Mutations in an antibody Fv designed against single-stranded DNA-binding protein

Target, single-stranded DNA-binding protein: MPELKSWERSQICGNIGSVEVKRSREQTPYIEMRVCVDRHSGGNKQAVWYKVLMFGTMARDGEALKARYTIGRQVIVEGRPQNEAYKKGDGSAGLDQAIIAISMPELVGSRQQAKAA

Starting Fv (heavy chain H:, light chain L:, each numbered sequentially; unprefixed residues are the target's): VH: QVQLPESGPRLVKPSETLSLTCSVSGESIDNWLYVWTWIRQHPGKGLEWIGNINYDGRANYSPSLKTRLTISIDTSKNQFYLRLNSATAADTAVYYCARREPPSEFAILGPMYMGVWGQGTTVTVSS VL: DIVMTQSPLSLPVTPGEPASISCRSSQSLLDSRGKNALDWYLQKPGQSPQLLIYLASNRASGVPDRFSGSGSGTYFTLKISRVEAEDVGVYYCMQGLEVPDTFGQGTKVEIK

Backbone model:
Amino acid sequence: MPELKSWERSQICGNIGSVEVKRSREQTPYIEMRVCVDRHSGGNKQAVWYKVLMFGTMARDGEALKARYTIGRQVIVEGRPQNEAYKKGDGSAGLDQAIIAISMPELVGSRQQAKAA
Amino acid sequence: QVQLPESGPRLVKPSETLSLTCSVSGESIDNWLYVWTWIRQHPGKGLEWIGNINYDGRANYSPSLKTRLTISIDTSKNQFYLRLNSATAADTAVYYCARREPPSEFAILGPMYMGVWGQGTTVTVSS
Amino acid sequence: DIVMTQSPLSLPVTPGEPASISCRSSQSLLDSRGKNALDWYLQKPGQSPQLLIYLASNRASGVPDRFSGSGSGTYFTLKISRVEAEDVGVYYCMQGLEVPDTFGQGTKVEIK
């Protein structure tokens, strides 16, 4: 009898708003990248912010990665969604939209692609 | 199976340095999921957390021991270490190493627990 | 430091009867995502501690169904539905929310 397990995947394409090198309580190094996705609905534009978390080998040289992933660059991120509801200070509901990256975020319009353009 | 044998001198003289090794077998210590931990238990007493170290060498220390304590890691030997300077009789205890781990690879920023323990080694500090 | 207080400190039991151990923390153990940073360990006579319950209510691998954990915030309970002779030893709660990790004093469970 095969054992079926549930899984989730999210993919977003947006622009880098920030890249921070962080450490957890346990001193685990990780990268927190904020990525803005513009949604268009009814003639309105709405910015949706995602927190992209990068662990392990993706975070091994975080300062070099800050040089690669510059603010404003467009990236494609794939990973496991980890959205969590929380209570804001005023008692209203909030949503923490996060993605645990499974691979390095892909820069859109790489140098090789940019040369061809 | 992961095992965490502790080793080192069983008798340490007062004012000398207590030095212990935890030898990790069955997996690589260079693992971003895990945090390598020292815990001790004084004779007839409860458990006391000493500190931990992650794969890239950054550590947390118990505030009560911090001025005398160094925890280090050598991934090439698959070992991590405890050094406690200026030993006194109050440091006599059974010392354990443990693997601190999250519930899953997606819960790294949440609470962790000691899922795997060594067998413990008794260290006596006596003149 | 978060202080962990266990009750009772000594618990003589008769095999087949239920047992209950409580653990109270000096502050809430809920993290920012609503997870309780509270674990239970058992140290059987002559052995190393072993994990029983993690994050207040989750049984570790290989732990029998008779063990259950409950509680949230500052008050937690470990229950054994039917004590067996192999359950003797010292039970510890531990908080992993803030450095330093801190343990309760331990509850010694023994056959009366």

All structures and effects described here are predicted by a model, not measured, and may not reflect real binding.

(1) H:p.Asn60Gly + H:p.Arg100Val. In the starting design, H:Asn60 of CDR-H2 hydrogen-bonds to Gln27 and the Arg25 backbone, while H:Arg100 of CDR-H3 forms a salt bridge with Glu26, close to the like-charged Arg25. With these mutations in place, the target is predicted to be engaged far worse. The model cannot place the variant reliably, so no contacts explain the result, although neither glycine nor valine can supply the polar side-chain bonds removed.

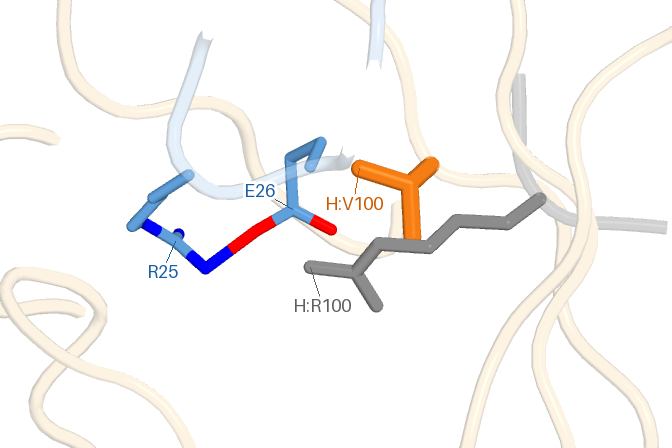
H:p.Arg100Val near Arg25 and Glu26, with the old side chain in gray, the new one in orange and target residues in blue. Each close-up shows one of several predicted models, with close polar atoms joined by dashes; the discussion ignores those that don't recur across predictions.

(2) H:p.Glu105Asp + H:p.Ile108Pro + L:p.Val99Ile. In CDR-H3, H:Glu105 has no persistent contact and H:Ile108 rests on Phe55; L:Val99 of CDR-L3 lies against Arg25. The predicted effect on binding is positive, and this variant becomes the current lead. H:Asp105 forms a salt bridge with Arg80, the other new residues keep their predecessors' partners, and H:Ala107 gains Phe55 and Ile100, though H:Phe106 loses its backbone bond to Gln82. The new charge pair and a proline-stiffened loop may both help.

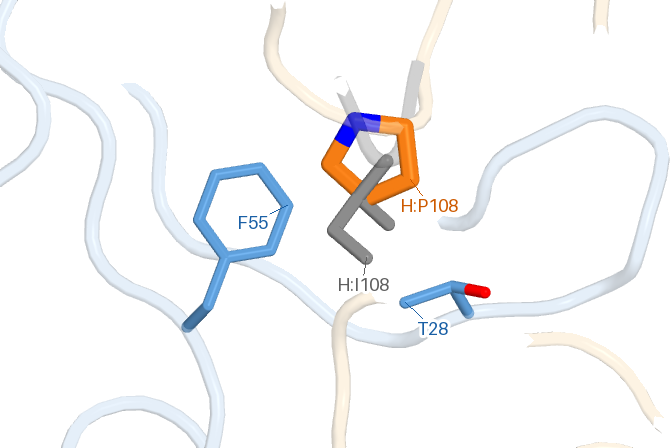
H:p.Ile108Pro with Thr28 and Phe55.

(3) H:p.Trp32Tyr + H:p.Asp105Phe. H:Trp32 of CDR-H1 covers Phe55 and Gly56, and H:Asp105 pairs with Arg80. Under these mutations, modelled binding is worse than that of the current lead. H:Tyr32 covers the same residues, but H:Phe105 only grazes Arg80. Loss of the salt bridge is the likeliest cause, although the smaller ring at H:32 may contribute.

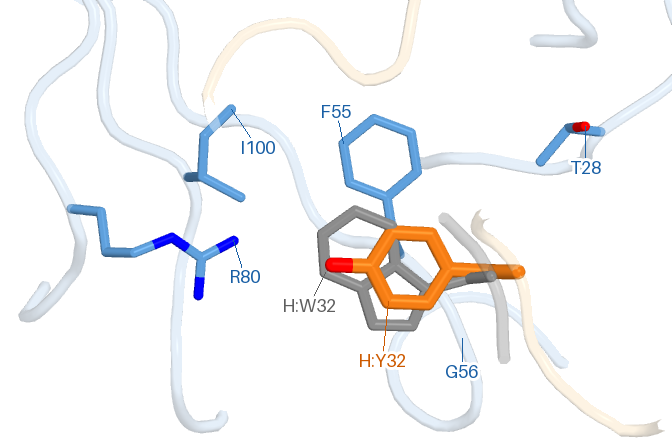
H:p.Trp32Tyr with Thr28, Phe55, Gly56, Arg80 and Ile100.

(4) H:p.Trp32Val + H:p.Arg100Tyr + H:p.Phe106Asn. In the current lead, H:Trp32 lies on Phe55 and Gly56, H:Arg100 pairs with Glu26, and H:Phe106 rests against Gln82 and Glu84. Of the two designs, the better predicted binder is the current lead, by a wide margin. H:Val32 sits on Pro29, Gly56 and Thr57, while H:Tyr100 and H:Asn106 merely brush Arg25 and Phe55, respectively. Giving up aromatic bulk at H:32 and H:106 along with the charge facing Glu26 probably unsettles the interface.

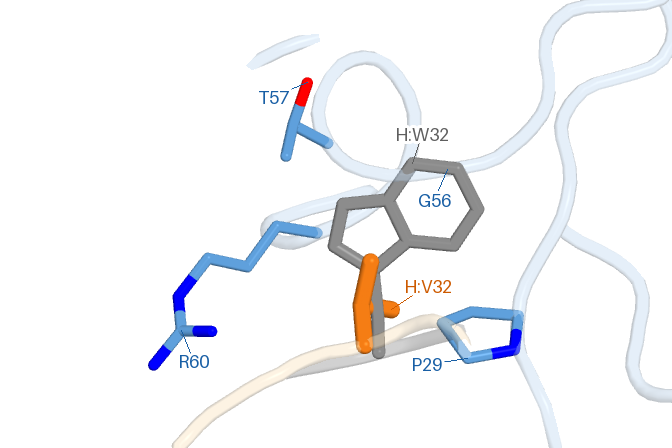
H:p.Trp32Val with Pro29, Gly56, Thr57 and Arg60, the old binder superimposed on the new pose.

(5) H:p.Asn54Ile + H:p.Phe106Leu + L:p.Asp101Asn. H:Asn54 of CDR-H2 hydrogen-bonds to the Gln27 backbone, H:Phe106 contacts Gln82 and Glu84, and L:Asp101 of CDR-L3 forms a salt bridge with Arg25. This variant is expected to engage the target far worse than the current lead. H:Ile54 touches Gln27 without bonding to it, H:Leu106 retains only Gln82, and L:Asn101 has no lasting contact. Asparagine has the shape of aspartate but no charge, which suggests that Arg25 needs an acidic partner, though the other mutations may share the cost.

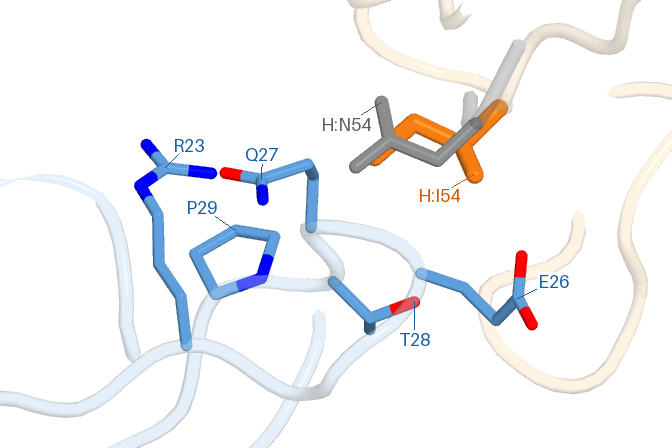
H:p.Asn54Ile with Arg23, Glu26, Gln27, Thr28 and Pro29.

(6) H:p.Asp56Glu + H:p.Asp105Ile + L:p.Arg33Lys. H:Asp56 of CDR-H2 pairs with Arg23 and touches Pro29, and H:Asp105 pairs with Arg80. L:Arg33 of CDR-L1 lies against Glu84 and Asp96 and forms salt bridges with them, near Lys51. The computed effect on binding is negative. H:Glu56 and L:Lys33 preserve their salt bridges, though the lysine packs less closely, whereas H:Ile105 offers Arg80 only nonpolar contact. The missing charge at H:105 is again the leading suspect.

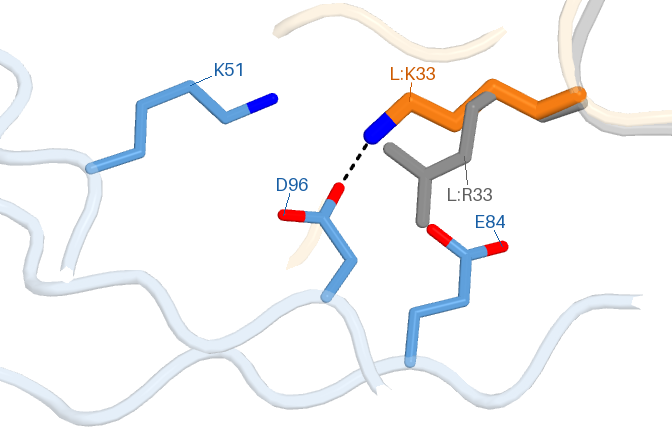
L:p.Arg33Lys with Lys51, Glu84 and Asp96.

(7) L:p.Leu97Ile + L:p.Asp101Ile. Both CDR-L3 positions hold Arg25, L:Leu97 through a backbone hydrogen bond and L:Asp101 through a salt bridge. Under this pair, binding is predicted to be worse. The backbone bond survives in L:Ile97, but L:Ile101 makes no stable contact. As in variant 5, Arg25 loses its counter-charge, and a new hydrogen bond from H:Asn52 to Glu26 apparently does not compensate.

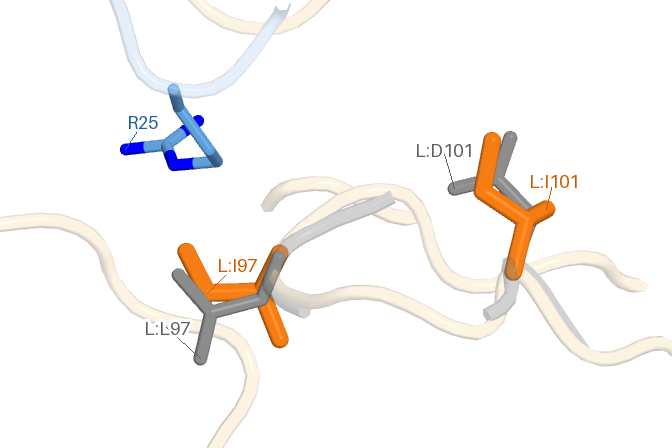
L:p.Leu97Ile and L:p.Asp101Ile with Arg25.

(8) H:p.Arg58Ala + H:p.Phe106Tyr + L:p.Arg33Lys. H:Arg58 of CDR-H2 touches Gln27 and the like-charged Arg23, H:Phe106 rests on Gln82 and Glu84, and L:Arg33 pairs with Glu84 and Asp96. Between this variant and the current lead, the better predicted binder is the variant, which takes over as lead. H:Tyr106 occupies a different site, lying against Glu8, Arg80 and Pro81 and hydrogen-bonding to Arg9 and the Glu8 backbone. H:Ala58 keeps Gln27, L:Lys33 keeps the Asp96 salt bridge, and H:Pro108 reaches Ile100 as H:Ala107 withdraws. The added hydroxyl probably anchors the ring, and relief of repulsion at Arg23 may also help.

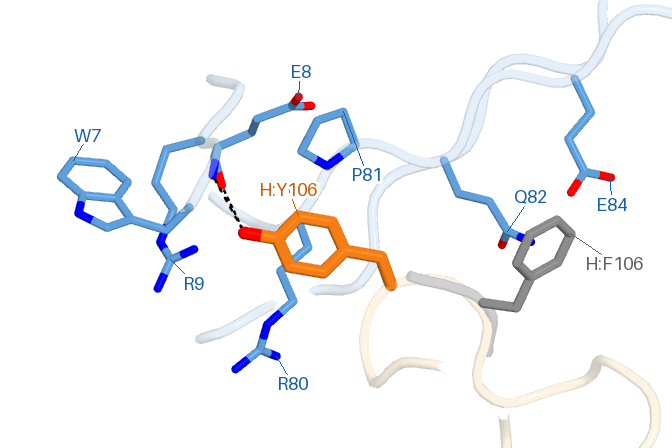
H:p.Phe106Tyr with Trp7, Glu8, Arg9, Arg80, Pro81, Gln82 and Glu84.

(9) H:p.Arg100Lys + H:p.Gly110Ser. H:Arg100 pairs with Glu26 beside Arg25, and H:Gly110, also in CDR-H3, has no persistent contact. With these mutations, the target is predicted to be engaged better than by the current lead, and both are carried forward. H:Lys100, still near Arg25, keeps the salt bridge and also packs against Glu26, while the L:Gly96 backbone gains a hydrogen bond to Arg25. The slimmer cation may fit this site better. H:Ser110 makes no lasting contact, so any contribution from it is presumably indirect.

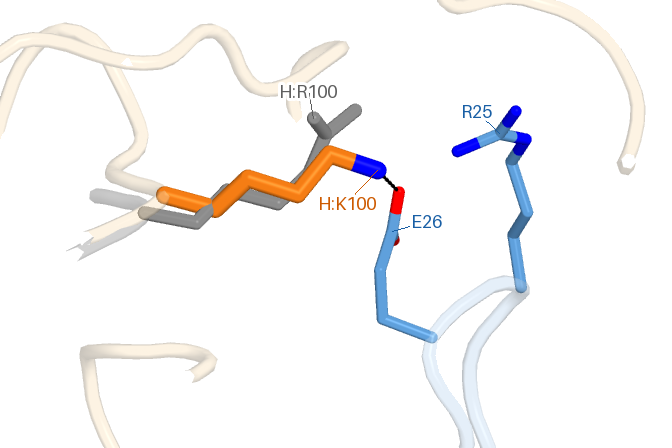
H:p.Arg100Lys with Arg25 and Glu26.

(10) H:p.Trp32Gln + H:p.Val35Asn + H:p.Ala58Gln. H:Trp32 covers Phe55 and Gly56, H:Val35 of CDR-H1 touches Glu26, and H:Ala58 touches Gln27. The expected effect on binding is strongly negative. H:Asn35 stays on Glu26, but H:Gln32 scarcely reaches its partners, H:Gln58 has no stable contact, and H:Asn60 loses its bond to the Arg25 backbone. A flexible polar chain is probably a poor substitute for the broad indole ring on Phe55.

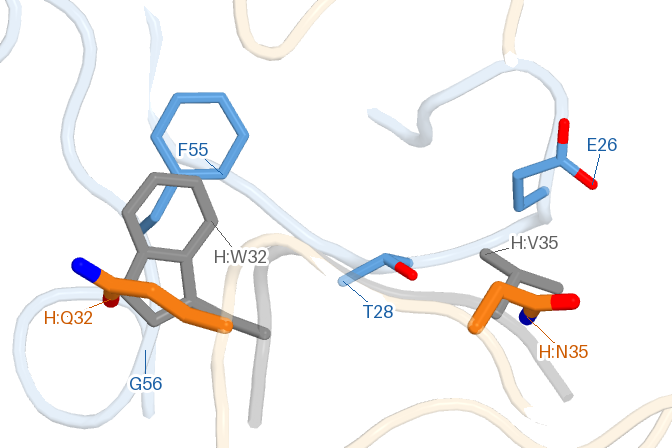
H:p.Trp32Gln and H:p.Val35Asn with Glu26, Thr28, Phe55 and Gly56.

(11) H:p.Trp32Leu + H:p.Tyr55Glu + L:p.Glu98Gln. H:Trp32 lies on Phe55 and Gly56, H:Tyr55 of CDR-H2 lies on Pro29, and the L:Glu98 backbone bonds to Arg25. Under this combination, modelled binding is far worse. H:Leu32 and L:Gln98 keep their contacts, but H:Glu55 leaves Pro29, and neighboring CDR-H2 residues lose Arg23 and Gln27. Aromatic rings pack well on proline, and removing this one may loosen the whole loop.

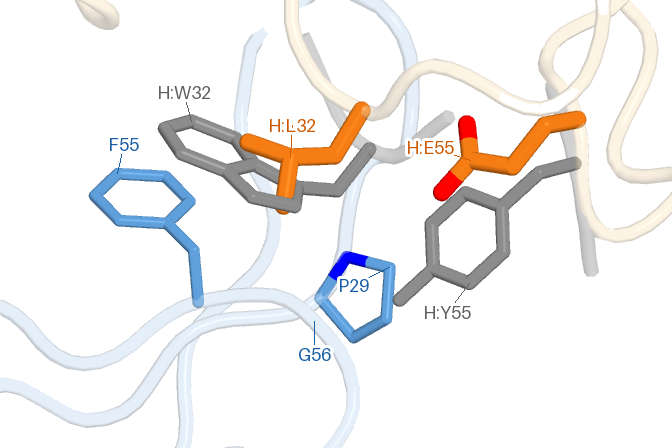
H:p.Trp32Leu and H:p.Tyr55Glu with Pro29, Phe55 and Gly56.

(12) H:p.Leu109Arg + L:p.Gly96Asp. H:Leu109 of CDR-H3 sits against Tyr30 and Phe55, and the L:Gly96 backbone bonds to Arg25. Of the two designs, the current lead is the better predicted binder. H:Arg109 trades the aromatic patch for Leu53. L:Asp96 forms a salt bridge with Arg25 but also approaches the like-charged Glu26. Lost hydrophobic packing and new repulsion plausibly outweigh the added charge pair.

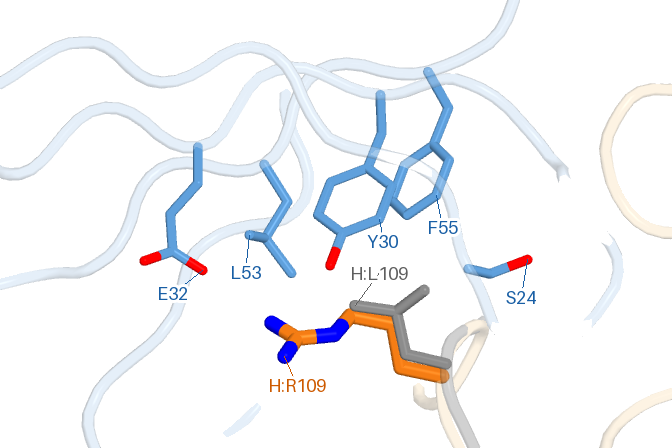
H:p.Leu109Arg with Ser24, Tyr30, Glu32, Leu53 and Phe55.

(13) H:p.Asp105Ile + H:p.Tyr106Leu + H:p.Ala107Ser. H:Asp105 pairs with Arg80, H:Tyr106 bonds to Glu8 and Arg9 while resting on Arg80 and Pro81, and H:Ala107 grazes Gln82. With these mutations in place, the target is expected to be engaged worse than by the current lead. H:Ile105 only brushes Arg80 and Ile100, H:Leu106 keeps just Arg80, and H:Ser107 has no persistent contact. The likely reason is that aliphatic side chains can replace neither the salt bridge nor the hydrogen bonds.

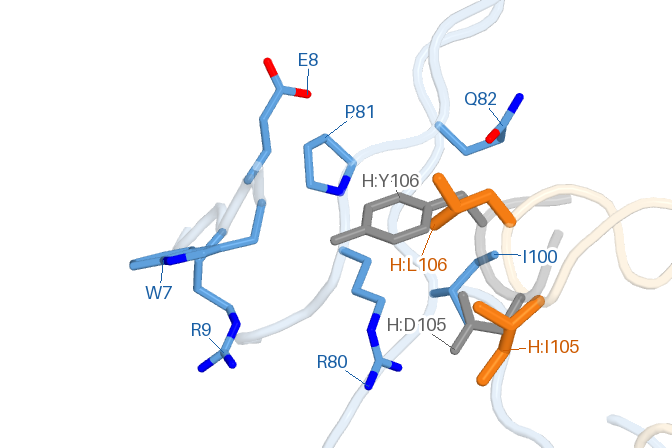
H:p.Tyr106Leu and H:p.Asp105Ile with Trp7, Glu8, Arg9, Arg80, Pro81, Gln82 and Ile100.

(14) H:p.Asp105Tyr + H:p.Tyr106Ile + L:p.Lys33Thr. H:Asp105 pairs with Arg80, H:Tyr106 links Glu8 and Arg9 to Arg80 and Pro81, and L:Lys33 now pairs with Glu84. The predicted effect on binding is strongly negative. H:Tyr105 and H:Ile106 both rest on Arg80, and the H:Ile106 backbone bonds to Gln82, but the links to Glu8 and Arg9 disappear. L:Thr33 hardly reaches Glu84. Losing that salt bridge as well may explain why the drop exceeds that of variant 13.

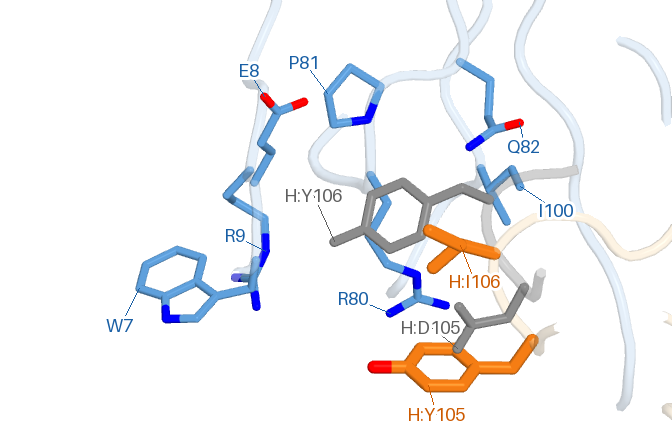
H:p.Tyr106Ile and H:p.Asp105Tyr with Trp7, Glu8, Arg9, Arg80, Pro81, Gln82 and Ile100.

(15) H:p.Tyr106Arg + L:p.Leu97Ile. H:Tyr106 occupies the site formed by Glu8, Arg9, Arg80 and Pro81, and the L:Leu97 backbone bonds to Arg25. Under these mutations, computed binding is far worse. L:Ile97 keeps its bond. H:Arg106 gains a salt bridge with Glu8 and hydrogen bonds to the Ser6 backbone and Gln82, but places a positive charge beside Arg80. That repulsion and the lost ring packing probably cost more than the new bonds return.

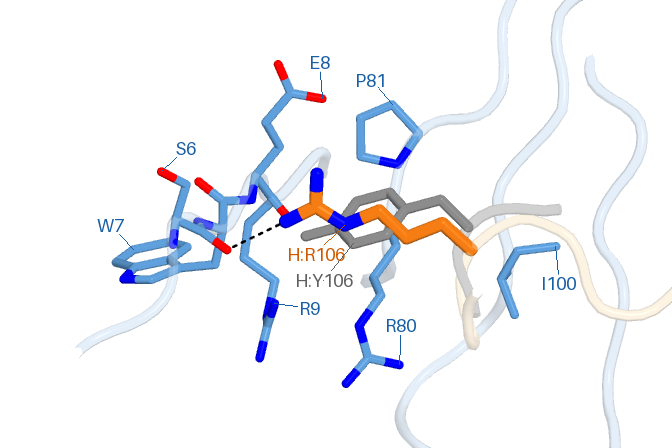
H:p.Tyr106Arg with Ser6, Trp7, Glu8, Arg9, Arg80, Pro81 and Ile100.

(16) H:p.Val35Tyr + H:p.Tyr106Phe + H:p.Ala107Ser. H:Val35 touches Glu26, H:Tyr106 bonds to Glu8 and Arg9, and H:Ala107 lightly contacts Gln82. Of this variant and the current lead, the lead is by far the better predicted binder. H:Tyr35 hydrogen-bonds to Glu26 and Thr28, H:Ser107 rests on Gln82, and H:Phe106 only skims Gln82. The Fv shifts on the target, and CDR-H2 loses contacts with Arg23, Gln27 and Pro29. Added bulk at H:35 may displace the Fv, while phenylalanine lacks the hydroxyl that appears to anchor H:106.

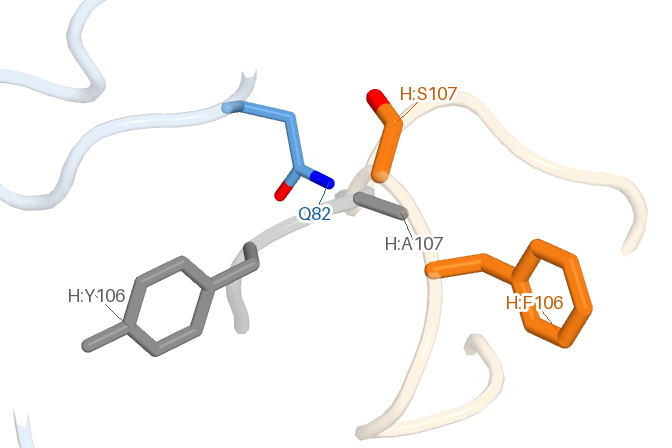
H:p.Tyr106Phe and H:p.Ala107Ser with Gln82, the old binder superimposed on the new pose.

(17) L:p.Gly96Tyr + L:p.Leu97Phe + L:p.Asp101Met. L:Gly96 and L:Leu97 hold Arg25 through their backbones, and L:Asp101 holds it by charge. With these mutations, the target is predicted to be engaged worse than by the current lead. L:Tyr96 and L:Phe97 retain the backbone bonds, but L:Met101 makes no stable contact and L:Glu98 loses its bond to Arg25. As in variants 5 and 7, the missing carboxylate is the probable cause.

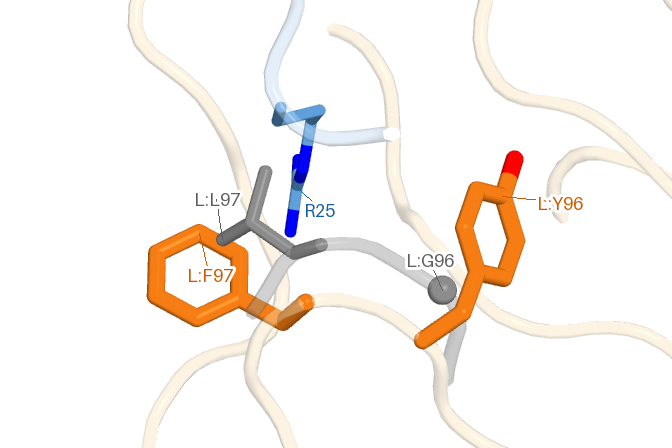
L:p.Gly96Tyr and L:p.Leu97Phe with Arg25.

The best design overall is variant 9, which includes the mutations of variants 2 and 8. Its interface is modelled with confidence, and it is predicted to bind far better than the starting Fv.

Final Fv: VH: QVQLPESGPRLVKPSETLSLTCSVSGESIDNWLYVWTWIRQHPGKGLEWIGNINYDGAANYSPSLKTRLTISIDTSKNQFYLRLNSATAADTAVYYCARKEPPSDYAPLSPMYMGVWGQGTTVTVSS VL: DIVMTQSPLSLPVTPGEPASISCRSSQSLLDSKGKNALDWYLQKPGQSPQLLIYLASNRASGVPDRFSGSGSGTYFTLKISRVEAEDVGVYYCMQGLEIPDTFGQGTKVEIK

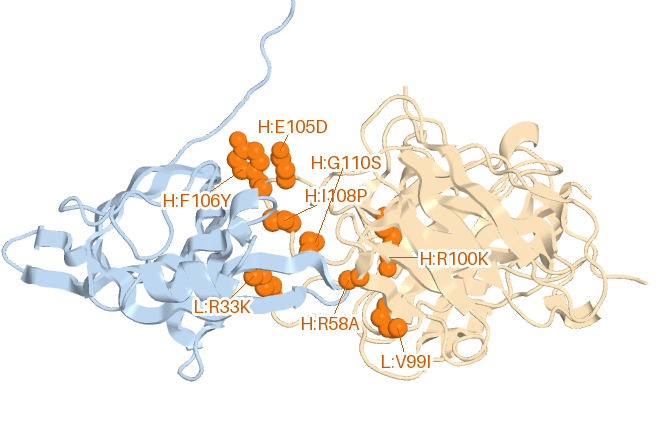
The final complex, with the target in pale blue, the binder in pale orange and side chains that differ from the start as orange spheres.

The predictions favor a binder that grips the Arg23 to Tyr30 stretch, covers Phe55 and reaches across Arg80 to Glu8 and Arg9. Because every variant combines mutations, the preferences at individual positions are inferences. Charges are best matched: aspartate at L:101 for Arg25 and at H:105 for Arg80, an acid at H:56 for Arg23, lysine at H:100 for Glu26, and a base at L:33 for Glu84 or Asp96. Tyrosine suits H:106, where it offers both a ring and a hydroxyl. Nonpolar surface is favored on Phe55, Tyr30 and Pro29, supplied by H:Trp32, H:Pro108, H:Leu109 and H:Tyr55. H:Asn54, H:Asn60 and the CDR-L3 backbone provide hydrogen bonds around Arg25 and Gln27, and small residues suit H:35 and H:58.

The predictions disfavor removing the charge at H:100, H:105 or L:101, shrinking H:Trp32, and putting charged residues on the nonpolar patches. They also argue against placing a positive charge beside Arg23 or Arg80, or a negative one beside Glu26, even where the new residue makes contacts of its own.